# Recognizing a helical surface on a Leptospira STAS domain

A surface that mixes oily and charged side chains poses a double problem: a binder must cover the oily ones closely without burying the charged ones unpartnered. The target here, a STAS domain-containing protein from Leptospira, presented such a surface along its helices, and the binder was a nanobody. Nothing was measured in a laboratory; every structure and outcome was computed.

Target: MARKTKYLSIREIENAYEIQVHSKEYTPEVEDEITSVIAMLFFQTRSHIQLDVTSLNSIPQAFLTQILRLAKDLRMKKRVLVLLGVPYSVYFVLQRFQLLSLFFQTKEGMIRKKFHNPLLAKEESQG

Starting nanobody: EVQLVESGGGLVQPGGSLRLSCAASDYRSDGYVFGWYRQAPGKGREFVAAIVLEVLEGYADSVKGRFTISRDNSKNTVYLQMNSLRAEDTAVYYCAARRRKNIKGQYWGQGTQVTVSS

In silico complex, binder last:
Amino acid sequence: MARKTKYLSIREIENAYEIQVHSKEYTPEVEDEITSVIAMLFFQTRSHIQLDVTSLNSIPQAFLTQILRLAKDLRMKKRVLVLLGVPYSVYFVLQRFQLLSLFFQTKEGMIRKKFHNPLLAKEESQG
Amino acid sequence: EVQLVESGGGLVQPGGSLRLSCAASDYRSDGYVFGWYRQAPGKGREFVAAIVLEVLEGYADSVKGRFTISRDNSKNTVYLQMNSLRAEDTAVYYCAARRRKNIKGQYWGQGTQVTVSS
């Protein structure tokens, strides 16, 4: 990326790009950055995308709807949007409507209570 | 729907510069990622550069530092400034667009030829 996003960090990890949100508050500006970066990575790469929303205090329904749309669009190209750090309320909505498979991950990866960052785990194991 | 028309291709010597333009019809907002791909003879189409919201730019490693993507919203036009051109930059260059919030569809231009030779 030639310019820095205000609310996100983006890095390449094995077989994916990681987007980490650095805002506690959901705002239209945060949503615009997330959707823009996902669309850019879809345009620029063939990689999977990991979106970590652990920092957000809440996830409005409209944002969840947008993320579901993007996950479906990526799935059509055999790519996965991995969603990390959601509140239990969001996880249970996804589970109830049988939408977890769109994100191709386990409960532990999605829920805030227990969070595993593959990059941090990889760095710790390597030294 | 958006229609894309490229222009600005041509023959240039190594080390030279060209500026490609992509006129985008009928778009209504900053709702698109715009970019450039290229296809050299006998090769697959490869990503070159993309821009969204005028502030997020991405480049292929092979063109970083030499190519600059930009856009002029008043003219609905995306530009690719290509400097320090090399023989391996020879290709048909395609403008492309994709909706930011609904990424399942992609729009393509017809392409413009860029030839870098001495």

Numbering runs sequentially along each chain, without an antibody scheme. Target residues are labelled as such, and all others are the binder's.

## 1. R98M and K101L

Judged against the starting design, this candidate's predicted hold was looser, and no reliable pose emerged. In CDR3, R98 had lain against target F42 and F43, while K101 had touched target T35 and hydrogen-bonded through its backbone to target Q66. Without a pose, the cause remained unclear.

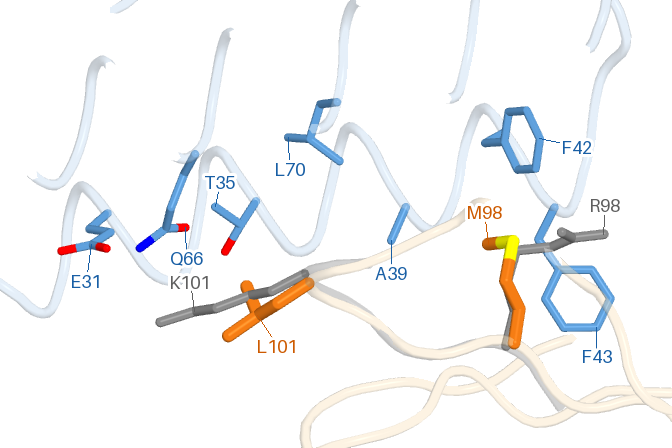
K101L and R98M near target T35, F42, F43 and Q66, with old side chains gray, new ones orange and target residues blue. These views use one predicted model apiece and draw its polar contacts as dashes; the discussion ignores those that don't recur across predictions.

## 2. V52T, R98L and N102S

The predicted binding outlook was positive, and all three substitutions were carried forward. L98 kept arginine's contacts with target F42 and F43 and added target A39, plausibly because an uncharged hydrocarbon suited that oily patch. T52, in CDR2, preserved valine's packing on target S36 and M40, while S102 eased away from target R69.

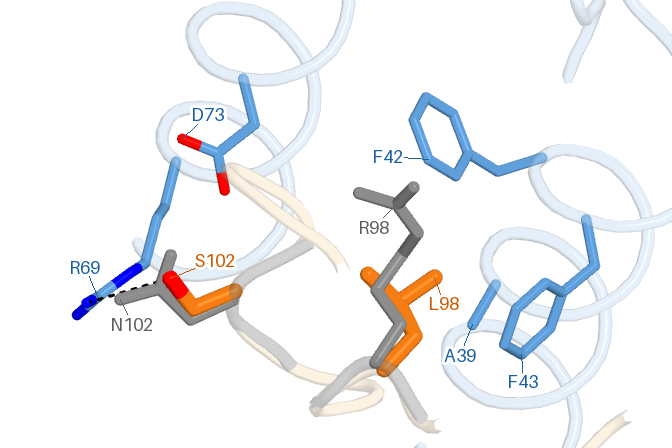
R98L and N102S beside target A39, F42, F43, R69 and D73.

## 3. G35S, A50F, T52I and K101E

Owing to these substitutions, the modelled complex weakened greatly and had no dependable pose. A50 had sat against target M40 and F43, T52 against target S36 and M40, and G35 at the edge of target F43. Enlarging all three may have crowded the interface, although K101E also reversed a charge beside target Q66.

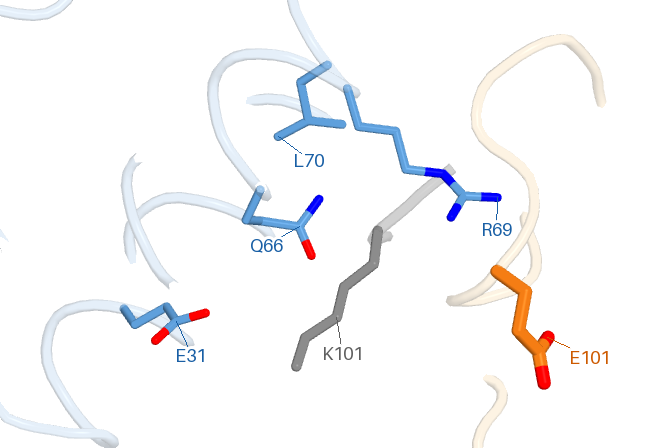
K101E, laid onto the earlier design's pose, near target E31, Q66, R69 and L70.

## 4. E54P, E57I and A97I

Against the best design so far, the predicted hold was far looser, with no convincing pose. E54 had hydrogen-bonded to target S36, E57 had formed a salt bridge with target R3, and A97 had grazed target F43. The nonpolar replacements could make neither polar interaction, and proline may also have distorted CDR2.

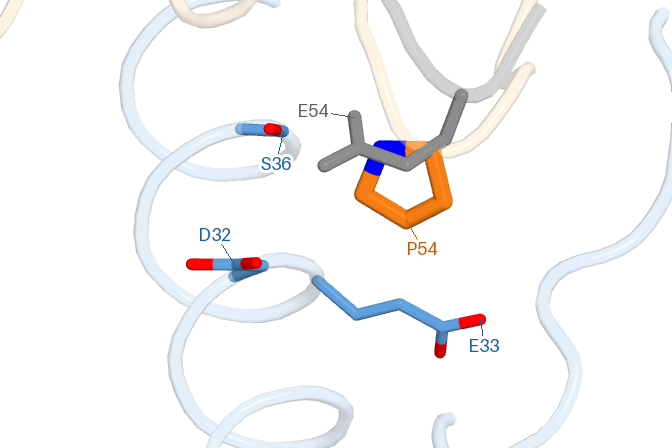
E54P, laid onto the earlier design's pose, near target D32, E33 and S36.

## 5. V33W, T52Y, L56V and E57I

The computed outlook was strongly negative, and the binding geometry was unresolved. V33, in CDR1, had rested on target A39 and F43, and T52 on the same helix, so aromatic rings there were probably too large. The other substitutions shortened the side chain touching target T5 and removed the charge paired with target R3.

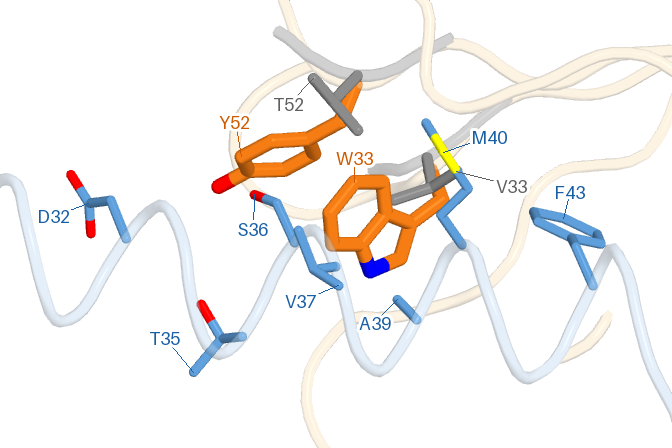
V33W and T52Y, laid onto the earlier design's pose, against target S36, A39, M40 and F43.

## 6. V55G and K104S

With these substitutions the modelled complex strengthened, and both were retained. Local contacts did not explain the gain: position 55 still skimmed target R3, and S104 packed on target D73 as lysine had. Elsewhere, Y59 gained a backbone hydrogen bond to target Q44, perhaps because glycine let CDR2 settle differently.

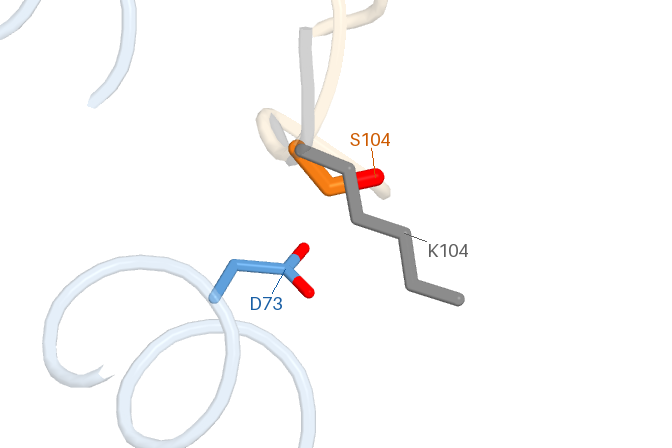
K104S beside target D73.

## 7. T52A, G55D, K101Y and I103V

Compared with the best design so far, the predicted hold was looser. V103 no longer reached target L74, and A52 traded target S36 for target M40. Y101 lost the backbone hydrogen bond to target Q66, while D55 only brushed target K4. Hydrogen bonds elsewhere were both lost and gained, so no single cause stood out.

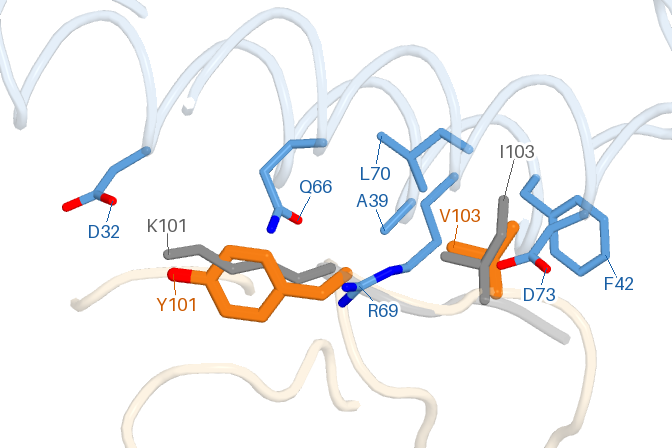
I103V and K101Y among target A39, F42, Q66, L70 and D73.

## 8. Y32E, I103L and Q106E

The predicted outlook was negative. E32 made a hydrogen bond to target S36 where tyrosine had lacked steady contact, and L103 kept isoleucine's partners. However, E106 gave up glutamine's packing on target F43, and L98 slipped off target A39. Thinner coverage of the oily patch may have outweighed the new bond.

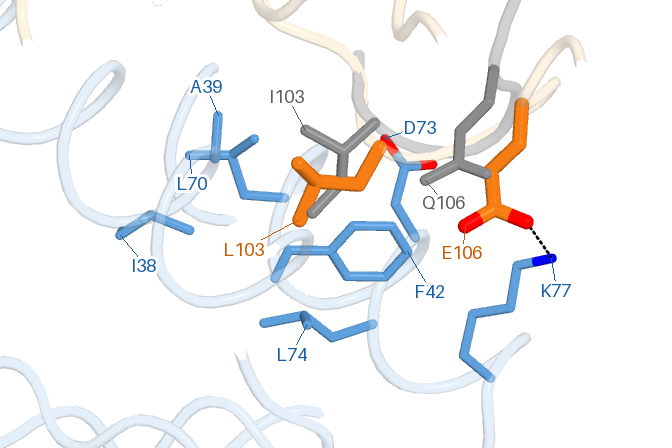
I103L and Q106E near target A39, F42, L70, D73, L74 and K77.

## 9. Y32E, F34M, E54N and G58S

This combination strengthened the modelled complex and became the best design so far. E54 had held a negative charge close to target D32; neutral N54 hydrogen-bonded to it while keeping the bond to target S36. S58, where glycine had made scant contact, packed on target M1 and M40 and hydrogen-bonded to target Q44. E32 and M34 touched little or nothing. Relieved repulsion and new polar pairing were plausible causes, though neither was isolated.

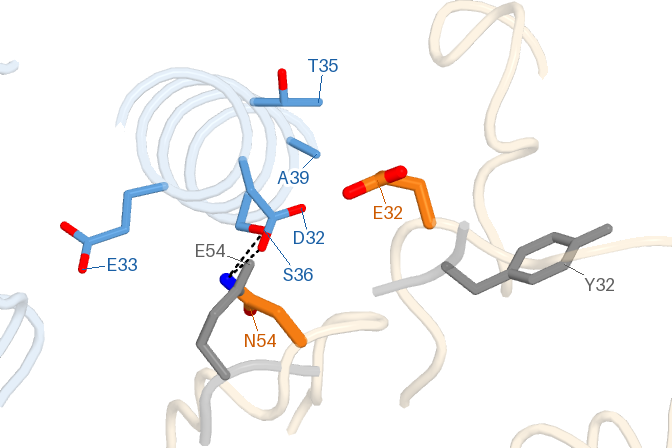
E54N and Y32E near target D32, T35, S36 and A39.

## 10. E57L, K101Y, S102D and Q106D

The predicted hold was neither firmer nor looser, so the candidate was not adopted. D106 formed a salt bridge with target K77, but D102 replaced serine's hydrogen bond to target D73 with a like-charge approach. These effects may have cancelled. L57 and Y101 remained peripheral, like their predecessors.

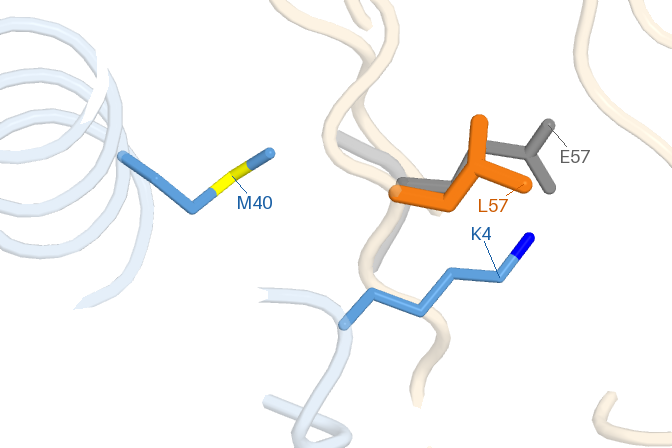
E57L near target K4 and M40.

## 11. E32Y, E57A, I103L and Q106E

The computed outlook was negative. Y32, A57 and E106 made slight contact at most, as those positions had before, and L103 added target L74. The cost may have arisen indirectly, since A50 left target M40, N54 lost its bond to target S36, and L56 left target V37.

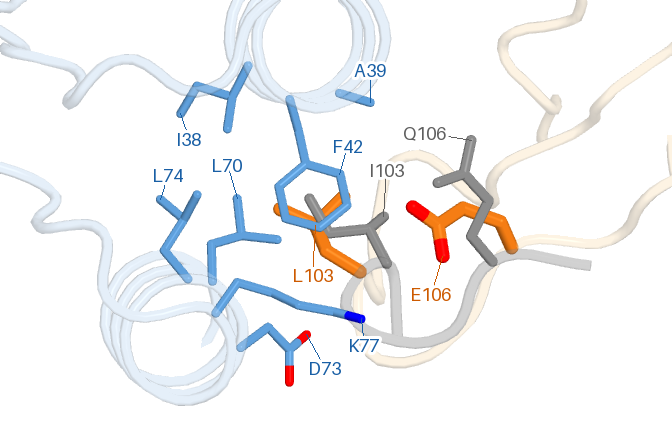
I103L and Q106E beside target F42, L70, D73, L74 and K77.

## 12. E32S, T52S and S58D

Owing to these substitutions, the modelled complex weakened sharply. Lacking threonine's methyl group, S52 kept target M40 but lost target S36. D58 still hydrogen-bonded to target Q44 but left target M1 and M40, which offered a carboxylate little. S32 stayed marginal. The lost packing suggested a cause, though hardly the size of the drop.

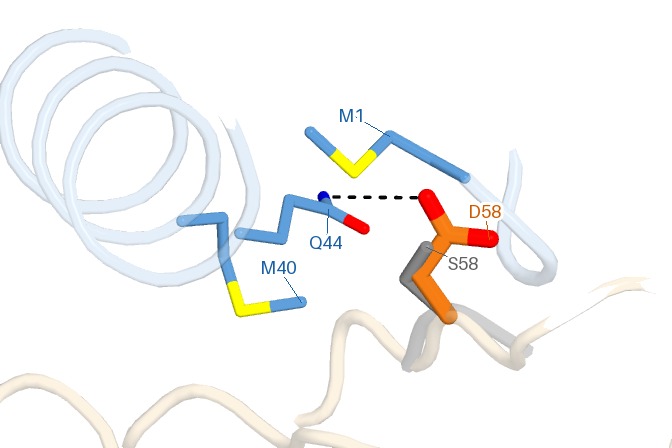
S58D near target M1, M40 and Q44.

## 13. E32Y and V33M

Judged against the best design so far, the predicted hold was far looser, and no trustworthy pose remained. E32 had only grazed the helix, whereas V33 had nestled against target A39, M40 and F43. Tyrosine at 32 had been compatible with a pose before, so methionine's length was the likelier problem, echoing tryptophan in candidate 5.

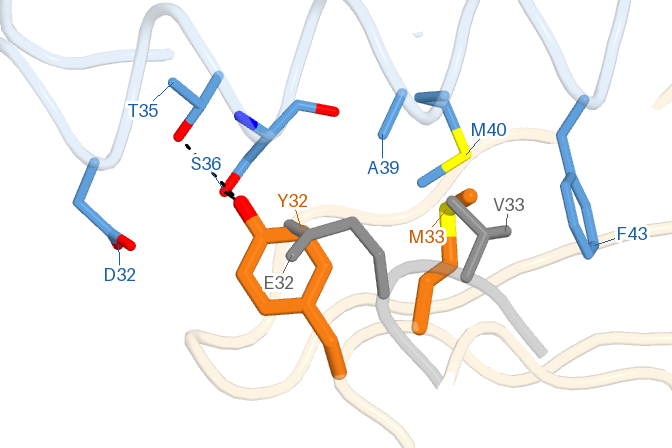
E32Y and V33M near target S36, A39, M40 and F43.

## 14. R28S, K101Y, S102D and I103L

The predicted outlook was neutral, and the best design so far stood. D102 again crowded the charge of target D73, and L103 lost target L70. Possibly in compensation, Y101 settled onto target R69, R100 formed a salt bridge with target D32, and further hydrogen bonds appeared. Position 28 had no steady contact in either form.

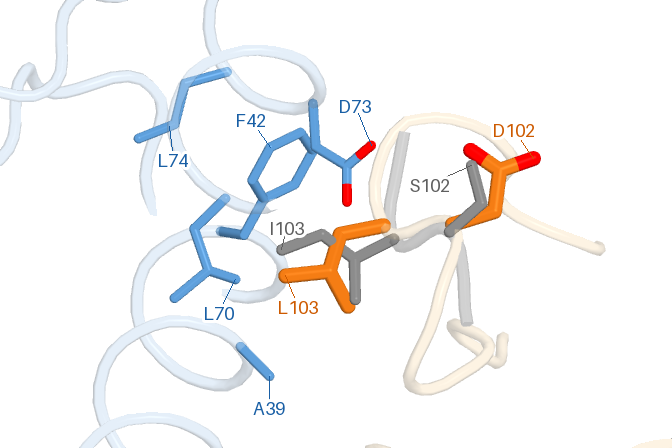
I103L and S102D near target A39, F42, L70 and D73.

## 15. L56F, S58D and I103K

With these substitutions the modelled complex weakened. F56 extended leucine's packing to target R3, T5 and M40, and D58 gained a salt bridge with target R3. K103, however, abandoned isoleucine's seat among target A39, F42, L70 and D73, and both neighbouring serines lost contact with target D73. Putting a charge in that largely oily recess probably cost more than CDR2 gained.

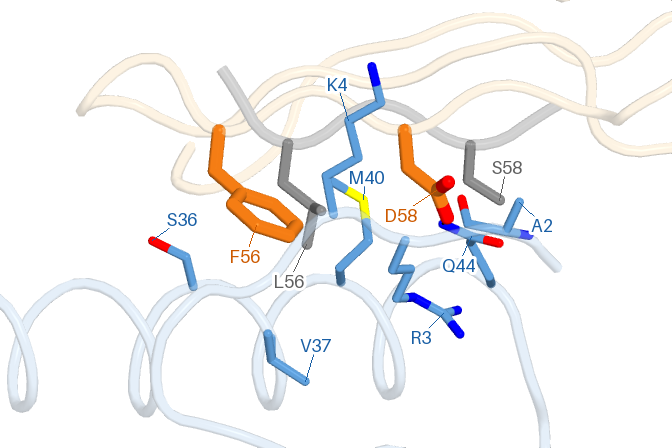
L56F and S58D near target R3, S36, V37, M40 and Q44.

## 16. E32V, N54S, E57W and S58Y

Relative to the best design so far, the predicted hold was much looser. The shorter S54 still bonded to target S36 but lost target D32, and Y58 packed on target Q44 without serine's hydrogen bond. W57 gained packing on target A2 and R3, while V32 stayed marginal. The added bulk apparently could not replace the lost polar pairing.

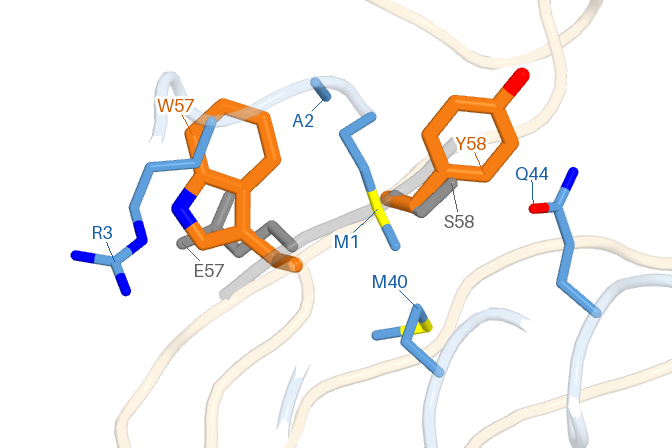
S58Y and E57W near target M1, A2, R3, M40 and Q44.

## What the predictions favor

Candidate 9 was the best overall, with a confidently modelled interface and predicted binding far better than the start. It carried Y32E, F34M, V52T, E54N, V55G, G58S, R98L, N102S and K104S.

Final nanobody: EVQLVESGGGLVQPGGSLRLSCAASDYRSDGEVMGWYRQAPGKGREFVAAITLNGLESYADSVKGRFTISRDNSKNTVYLQMNSLRAEDTAVYYCAALRRKSISGQYWGQGTQVTVSS

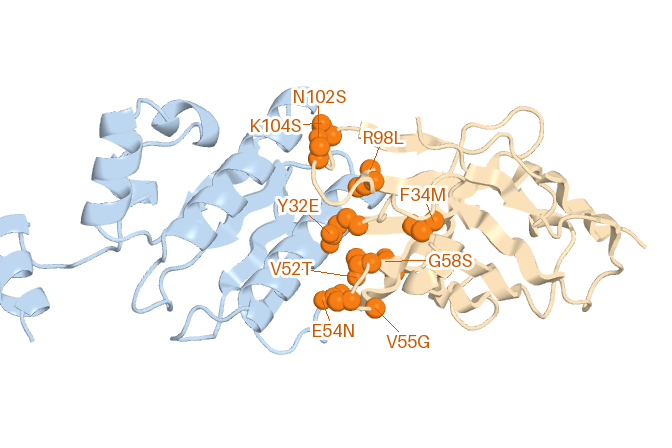
The final complex, with the target pale blue, the binder pale orange and side chains that differ from the start as orange spheres.

Because substitutions came in groups, preferences at single positions remained inferences. The predictions favored a nonpolar enclosure for target F43, built from V33, Y37, F47, A50, A96 and L98, with Y37 also hydrogen-bonding to its backbone. They favored a branched hydrocarbon at 103, preferably isoleucine, against target A39, F42 and L70, and compact residues at 33, 50 and 52, with L56 covering target S36 and V37.

Around this core, they favored small neutral hydrogen-bonding groups: N54 for target D32 and S36, S58 for target Q44, and S102 and S104 for target D73. They argued against extra bulk at 33, 50 or 52, trimming T52, a charge at 103, and acidic residues at 54 or 58. Added contacts with the target's N-terminal tail did not rescue candidates that gave up core packing or hydrogen bonds.